# Interface mutations in a minibinder against an MmcQ-like protein

The target is a bacterial MmcQ-like protein, possibly a single domain of it. Its binding site combines loops with neighboring strands and helices, and the binder is a helical protein of 63 residues.

Target sequence: MDIEEFRDYCLSLPLTEETTPFDETTLVYKIGGRMYACADMADFGWVAVKCDPDEALRLRERYPEVGEAWHFDKRHWNGIRTDGDLPEAFIREQIRNSYLLVVHRNVTPRSLRDEILRCIEKQGLSE

Starting binder sequence: MTVKEFKKLSELVLKSKEFKKDFEELHVIFNEFSDKISDSEEDEELSDISDEILDVFLERKNQ

The two are predicted to dock like this:
Amino acid sequence: MDIEEFRDYCLSLPLTEETTPFDETTLVYKIGGRMYACADMADFGWVAVKCDPDEALRLRERYPEVGEAWHFDKRHWNGIRTDGDLPEAFIREQIRNSYLLVVHRNVTPRSLRDEILRCIEKQGLSE
Amino acid sequence: MTVKEFKKLSELVLKSKEFKKDFEELHVIFNEFSDKISDSEEDEELSDISDEILDVFLERKNQ
């Protein structure tokens, strides 16, 4: 997966928001004001995604390309290599799972979460 | 240190005039503390605090 494919997939998710801090090396994707994916544009070899902590450990044990996300909560965030042997479909699944996890667990208030969920139901999620 | 004490420290860091340095110190403390926590409710609260602080750090890093 290259940086353009990563960006295009994140932007395909309903109501996603892209932020690029002024130094232009960091891409941050948010849903309902909450981060769900992050990458470095200057050194695009990893993406950071949020993950259920038990699943995060299982993925790290199974896949050498999956590890801790630098500067993130290492229990709830995985770093995933984009330049390894992982299929793009696997990486998209991790991004999609992060997006949904953040919507369900972190987005507040409930009215905003329900609005996002209605958009997801109407639009669907790309695989 | 408790999750309550970490939350209080985090609030002070967010108000700091030297935020970048304080964030890096807080991140070290966070990692040490998170390795010791086993309560799922406290773990989720700690995660939410960490995410908020990192988001603010990324915003300020580029100003």

On the target, a loop from Trp70 to His76 mixes aromatic and charged side chains. The strands contribute Met35, Trp77 and the basic residues Lys30, Arg34 and Lys50.

All structures and binding effects described here are predicted by computation, not measured. Each variant is made from, and compared with, the best design so far, called the parent.

## 1. D43Q+D51W

Predicted affinity is about unchanged, so the starting design remains the parent. In binder helix 3, Gln43 still rests on target Arg75 but loses the aspartate's salt bridge to it and hydrogen bond to His76. Trp51 exchanges a salt bridge with target Lys50 for broad packing that includes Met35 and Trp77. The added packing may offset the lost polar bonds.

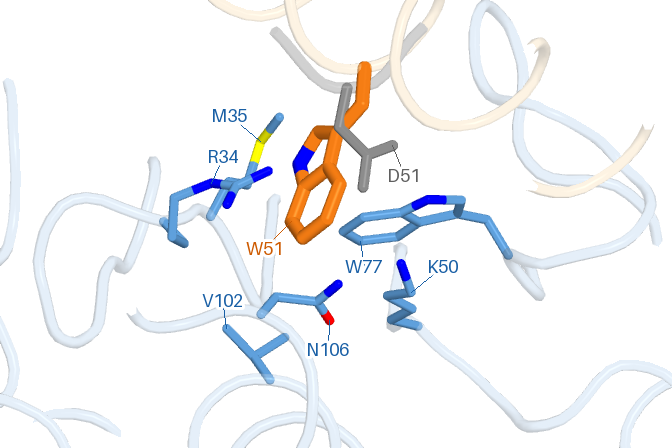
D51W is shown with the old side chain gray, the new one orange, and target residues including Met35, Lys50 and Trp77 blue. Here and below, any dashes link polar atoms that lie close in one sampled model; only those that persist from model to model count as bonds in the text.

## 2. F30L+S34I

This variant ranks far worse. In the parent's helix 2, Phe30 lies against target Asp73, and Ser34 makes a backbone hydrogen bond with target Arg75. The variant cannot be placed reliably, so a clash from the branched isoleucine is only one possible cause.

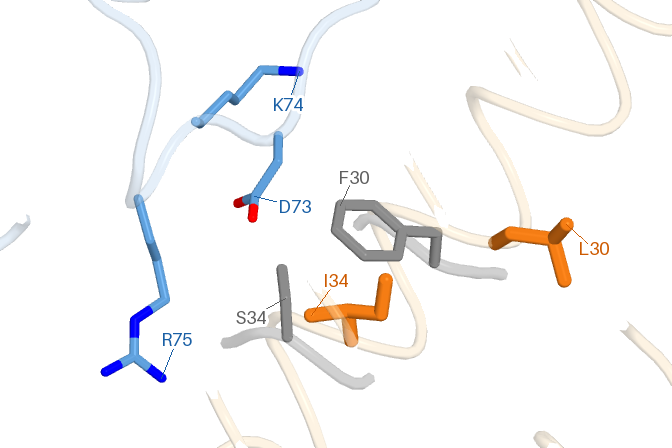
S34I and F30L are shown with target Asp73, Lys74 and Arg75.

## 3. D43N+D55E+L58V

These helix 3 mutations are expected to hurt. Asn43 holds target Arg75 by a hydrogen bond instead of a salt bridge, the longer Glu55 switches its salt bridge from target Lys30 to Arg34, and Val58 loses most of leucine's light contacts. Any of these could contribute.

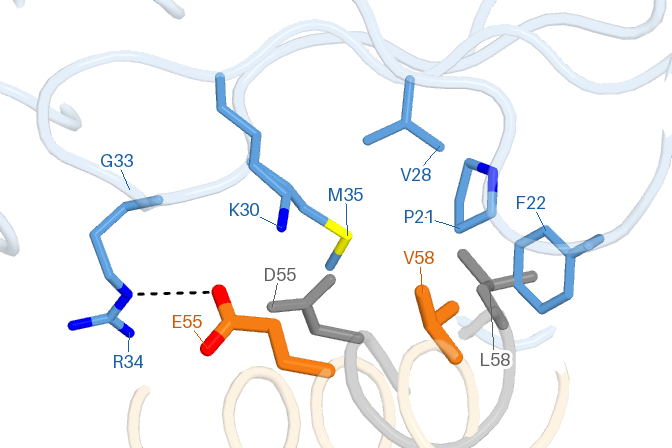
D55E and L58V appear with target residues including Pro21, Lys30, Arg34 and Met35.

## 4. F30H+F57Y

Predicted affinity is higher, and this variant becomes the parent. His30 stays against target Asp73, where a polar ring plausibly suits the carboxylate better. In helix 3, Tyr57 reaches target His71, whereas phenylalanine had no stable partner. Binder Glu24 also gains a hydrogen bond to His71. The effects of the two mutations cannot be separated.

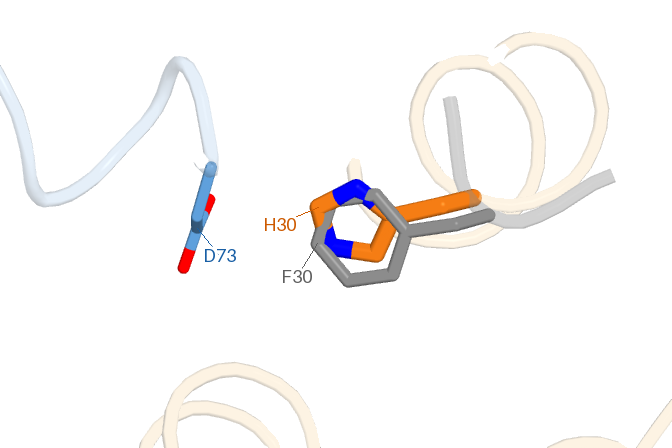
F30H is shown beside target Asp73.

## 5. F23S+N31Q

By the model, this helix 2 variant is less likely to bind. Gln31 adds a hydrogen bond to the backbone of target Phe72, but the small Ser23 loses phenylalanine's contact with target His71. Binder Glu24 lets go of His71 too, and uncovering that ring probably outweighs the new bond.

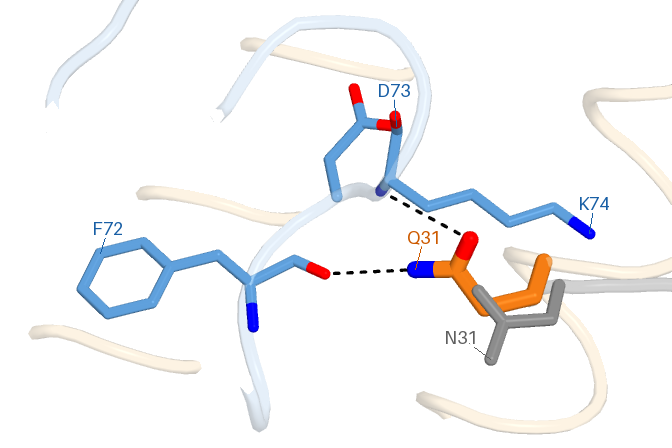
N31Q is shown with target Phe72, Asp73 and Lys74.

## 6. E24L+L58W

The pair ranks worse. Where Leu58 only grazes the target, Trp58 settles against Pro21, Val28, Met35, Cys38 and Phe72. In helix 2, however, Leu24 loses glutamate's hydrogen bond and packing with target His71, and binder Phe23 also disengages. The extra nonpolar contact apparently fails to compensate.

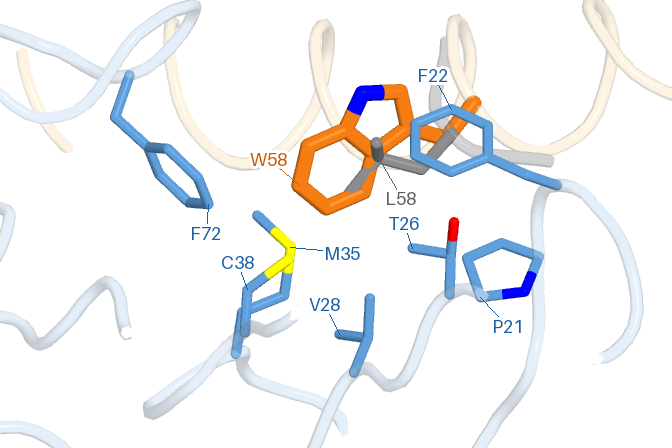
L58W appears among target residues including Pro21, Val28, Met35, Cys38 and Phe72.

## 7. Y57W+K61E

Predicted affinity is lower. Trp57 meets target His71 as tyrosine does, while Glu61, late in helix 3, loses only faint contacts with target Thr25 and Thr26. These small differences do not explain the result.

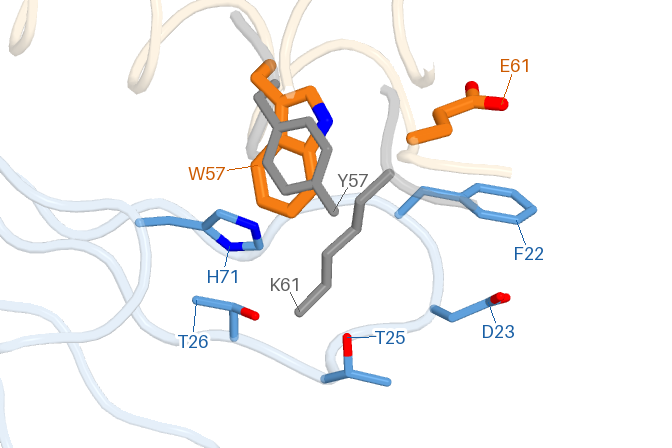
Y57W and K61E are shown with target residues including Thr25, Thr26 and His71.

## 8. H30F+F33L

This combination is expected to hurt greatly, and it yields no dependable bound structure. Phe30 restores the starting residue opposite target Asp73. Binder Phe33 has no lasting target contact, so shrinking it may disturb the binder's own fold, though the reversion could also matter.

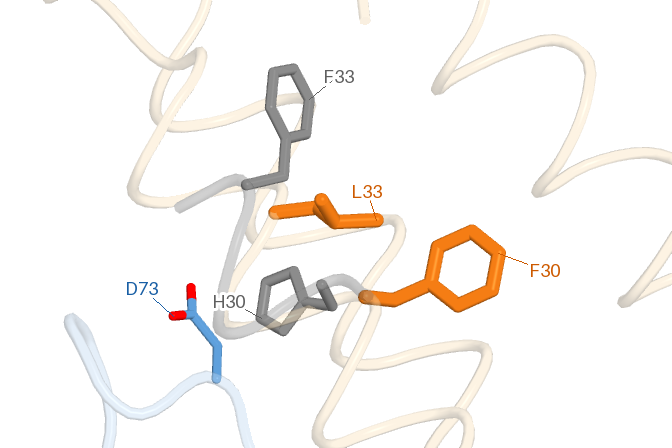
H30F and F33L are laid onto the parent's pose, with target Asp73 drawn.

## 9. H30N+L58A

The variant ranks far worse, and its position on the target is uncertain. Asn30 removes the ring that lies on target Asp73, and Ala58 trims a leucine that brushes target Val28, Met35 and their neighbors. Lost bulk at either position could be responsible.

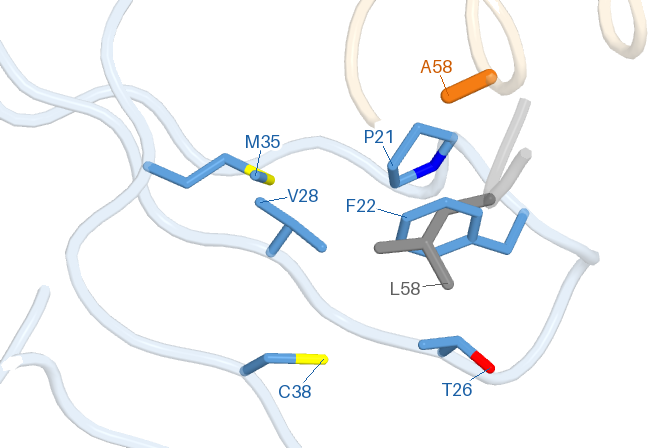
L58A is shown with target residues including Val28, Met35 and Cys38.

## 10. D51Y+K61N

Binding is far less likely by the model, which finds no convincing complex. Tyr51 removes the aspartate that pairs with target Lys50 and hydrogen-bonds to Trp77, while Asn61 replaces a lysine with only marginal contacts. Since variant 1 tolerates Trp51, losing that negative charge is probably not the whole explanation.

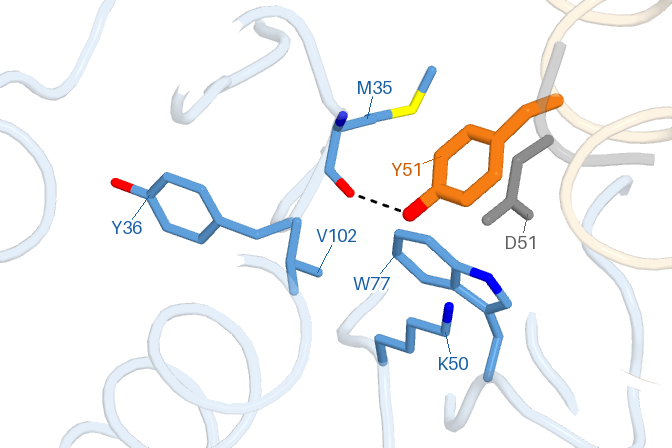
D51Y appears with target residues including Met35, Lys50 and Trp77.

## 11. D43S

This single mutation is expected to help, and it is carried forward. Serine gives up the salt bridge to target Arg75 and the hydrogen bond to His76. In return, binder Ser34 and Ile37 form backbone hydrogen bonds with Arg75, and binder Glu44 leans on His76. A smaller side chain may let the target loop settle closer, which would make this salt bridge worth losing.

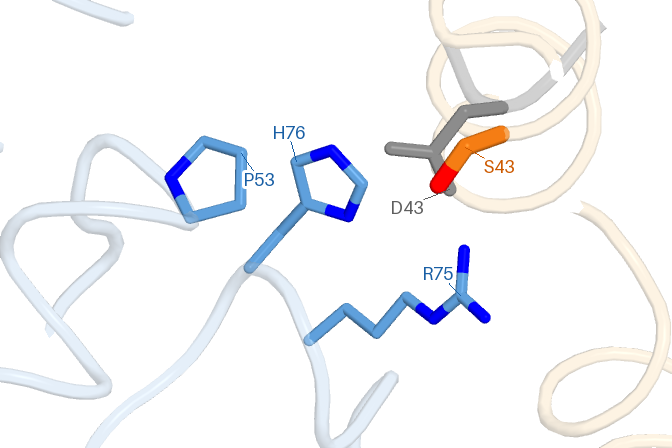
D43S is shown with target Pro53, Arg75 and His76.

## 12. E24H+N62H

Against the new parent, predicted affinity is lower. His62, in the binder's tail, gains a hydrogen bond and packing with target Asp23, but His24 loses glutamate's hydrogen bond and scarcely reaches target His71. As in variant 6, a gain elsewhere seems not to repay a loss at His71.

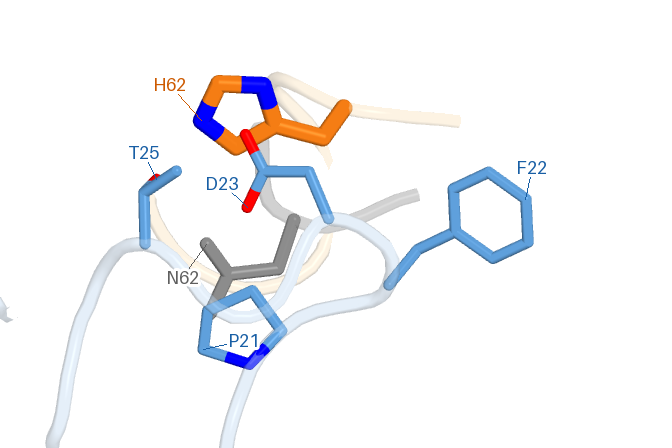
N62H is shown near target Pro21, Phe22, Asp23 and Thr25, with the parent laid onto the variant's pose.

## 13. E44H+S47F

These helix 3 mutations rank far worse and leave no trustworthy binding geometry. In the parent, Glu44 bonds to target His76 and Arg105, and Ser47 hydrogen-bonds to target Asp73 while lying against His76. Phenylalanine cannot make that hydrogen bond and may be too large, although losing the glutamate could matter as much.

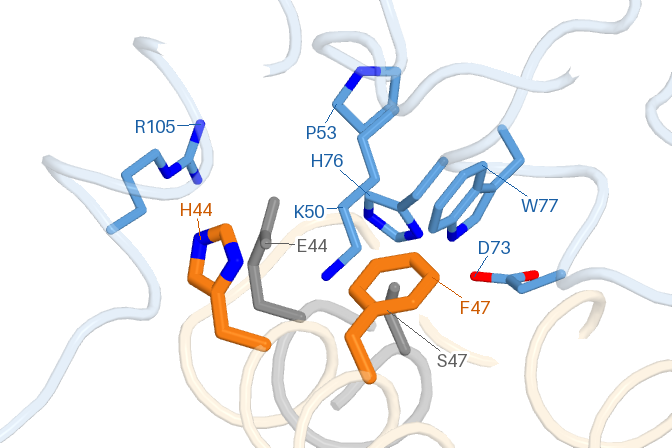
S47F and E44H appear with target residues including Asp73, His76 and Arg105.

## 14. L54M

Predicted affinity stays about level, and the parent keeps Leu54. Methionine covers the same target residues from helix 3, namely Met35, His71 and Phe72, which suggests that this patch accepts either medium-sized nonpolar side chain.

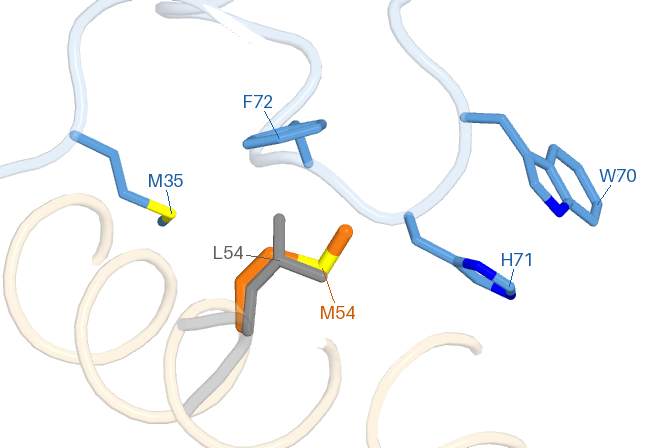
L54M is shown with target Met35, Trp70, His71 and Phe72.

## 15. H27L

Predicted affinity is far lower. Leu27 still touches target His71, but its helix 2 neighbors Phe23 and Glu24 both lose hold of that residue. A flat ring at position 27 may organize this cluster in a way that a branched aliphatic side chain cannot.

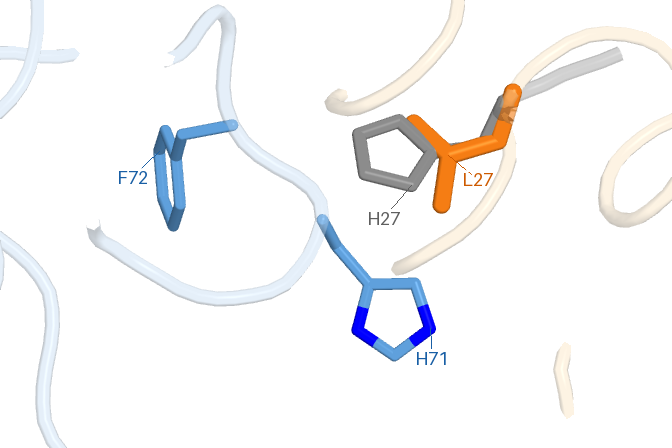
H27L is shown beside target His71 and Phe72.

## 16. E24K+L58K

By the model, this variant is much less likely to bind, and no reliable arrangement emerges. Lys24 reverses the charge of a hydrogen-bond partner of target His71. Lys58 brings a charge toward the nonpolar target residues Val28 and Met35. Both are plausible liabilities.

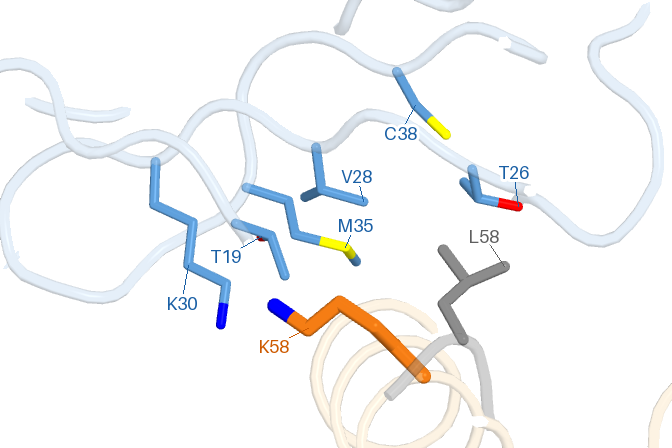
L58K is laid onto the parent's pose, with target residues including Val28, Lys30 and Met35.

## 17. E24Q+S50Y

The variant ranks about the same, so the parent is retained. In helix 3, Ser50 only skims target Phe72 and Asp73, whereas Tyr50 lies against both and hydrogen-bonds to the backbone of His71. Meanwhile, Gln24 loses glutamate's hydrogen bond to His71, and binder Phe23 slips away. The gain and loss may cancel.

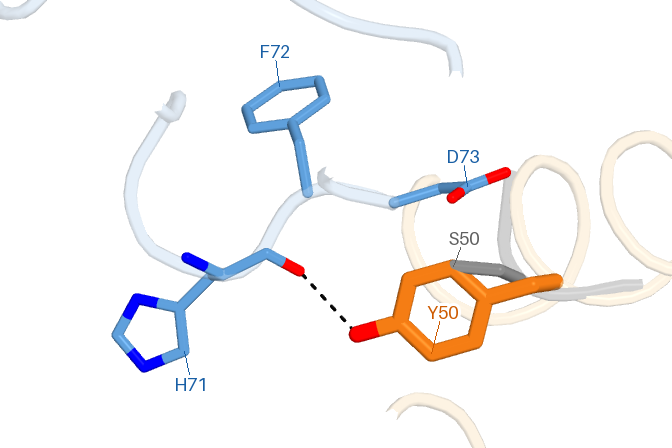
S50Y is shown with target His71, Phe72 and Asp73.

## 18. E18K+H27F+S50Y

Predicted affinity is higher, and all three mutations are kept. Tyr50 again bonds to the backbone of target His71, this time with binder Glu24 still engaged. Phe27 preserves a ring against His71 and also reaches target Trp70. Position 18, in a binder loop, has no persistent target contact before or after. The aromatic residues are the likelier contributors, but no mutation here is tested alone.

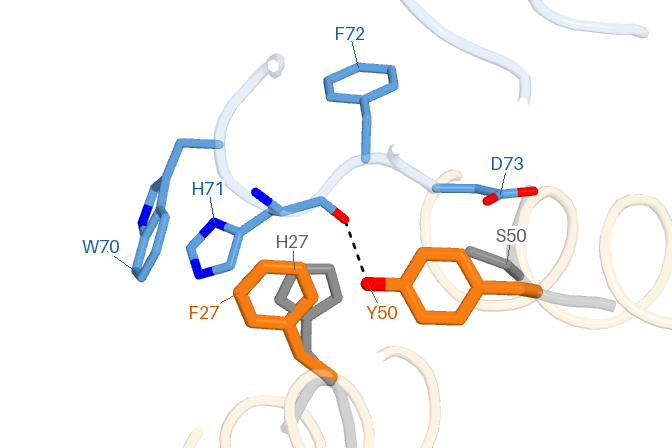
S50Y and H27F appear with target Trp70, His71, Phe72 and Asp73.

## The resulting design

Variant 18 is the best overall and ranks far better than the start, with a confidently predicted interface. It carries E18K+H27F+F30H+D43S+S50Y+F57Y.

Final binder sequence: MTVKEFKKLSELVLKSKKFKKDFEELFVIHNEFSDKISDSEESEELSDIYDEILDVYLERKNQ

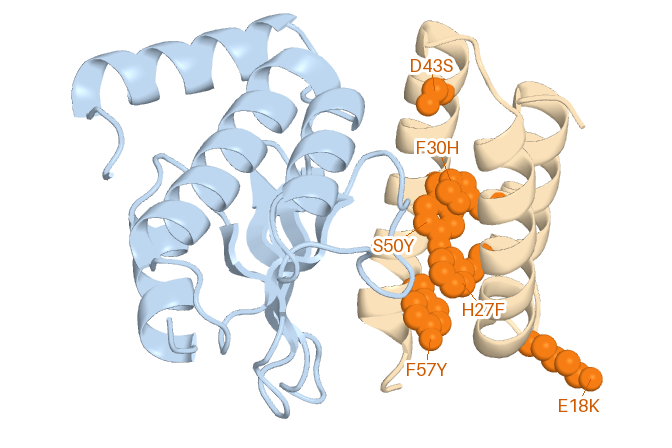
The whole final complex is shown with the target pale blue, the binder pale orange, and side chains that differ from the start as orange spheres.

## What this target wants from a binder

The predictions favor surrounding target His71 from both helices. Binder positions 23, 27, 50 and 57 supply aromatic rings, position 54 supplies leucine or methionine, and Glu24 adds a hydrogen bond that none of its tested replacements keeps.

Along the rest of that target loop, they favor histidine at binder position 30 and small serines at 34, 43 and 47, though only Ser43 is tested in isolation. Binder Asp35, Asp48, Asp51 and Asp55 complete the modelled interface by pairing with target Lys74, Arg34, Lys50 and Lys30, respectively.

The predictions argue against leucine at binder position 27 and against trading His71 contacts for new ones at the edge of the site. On the weaker evidence of combined mutations, they also discourage bulk at 34 or 47, shrinking Phe33, and replacing Leu58 with a smaller or charged residue.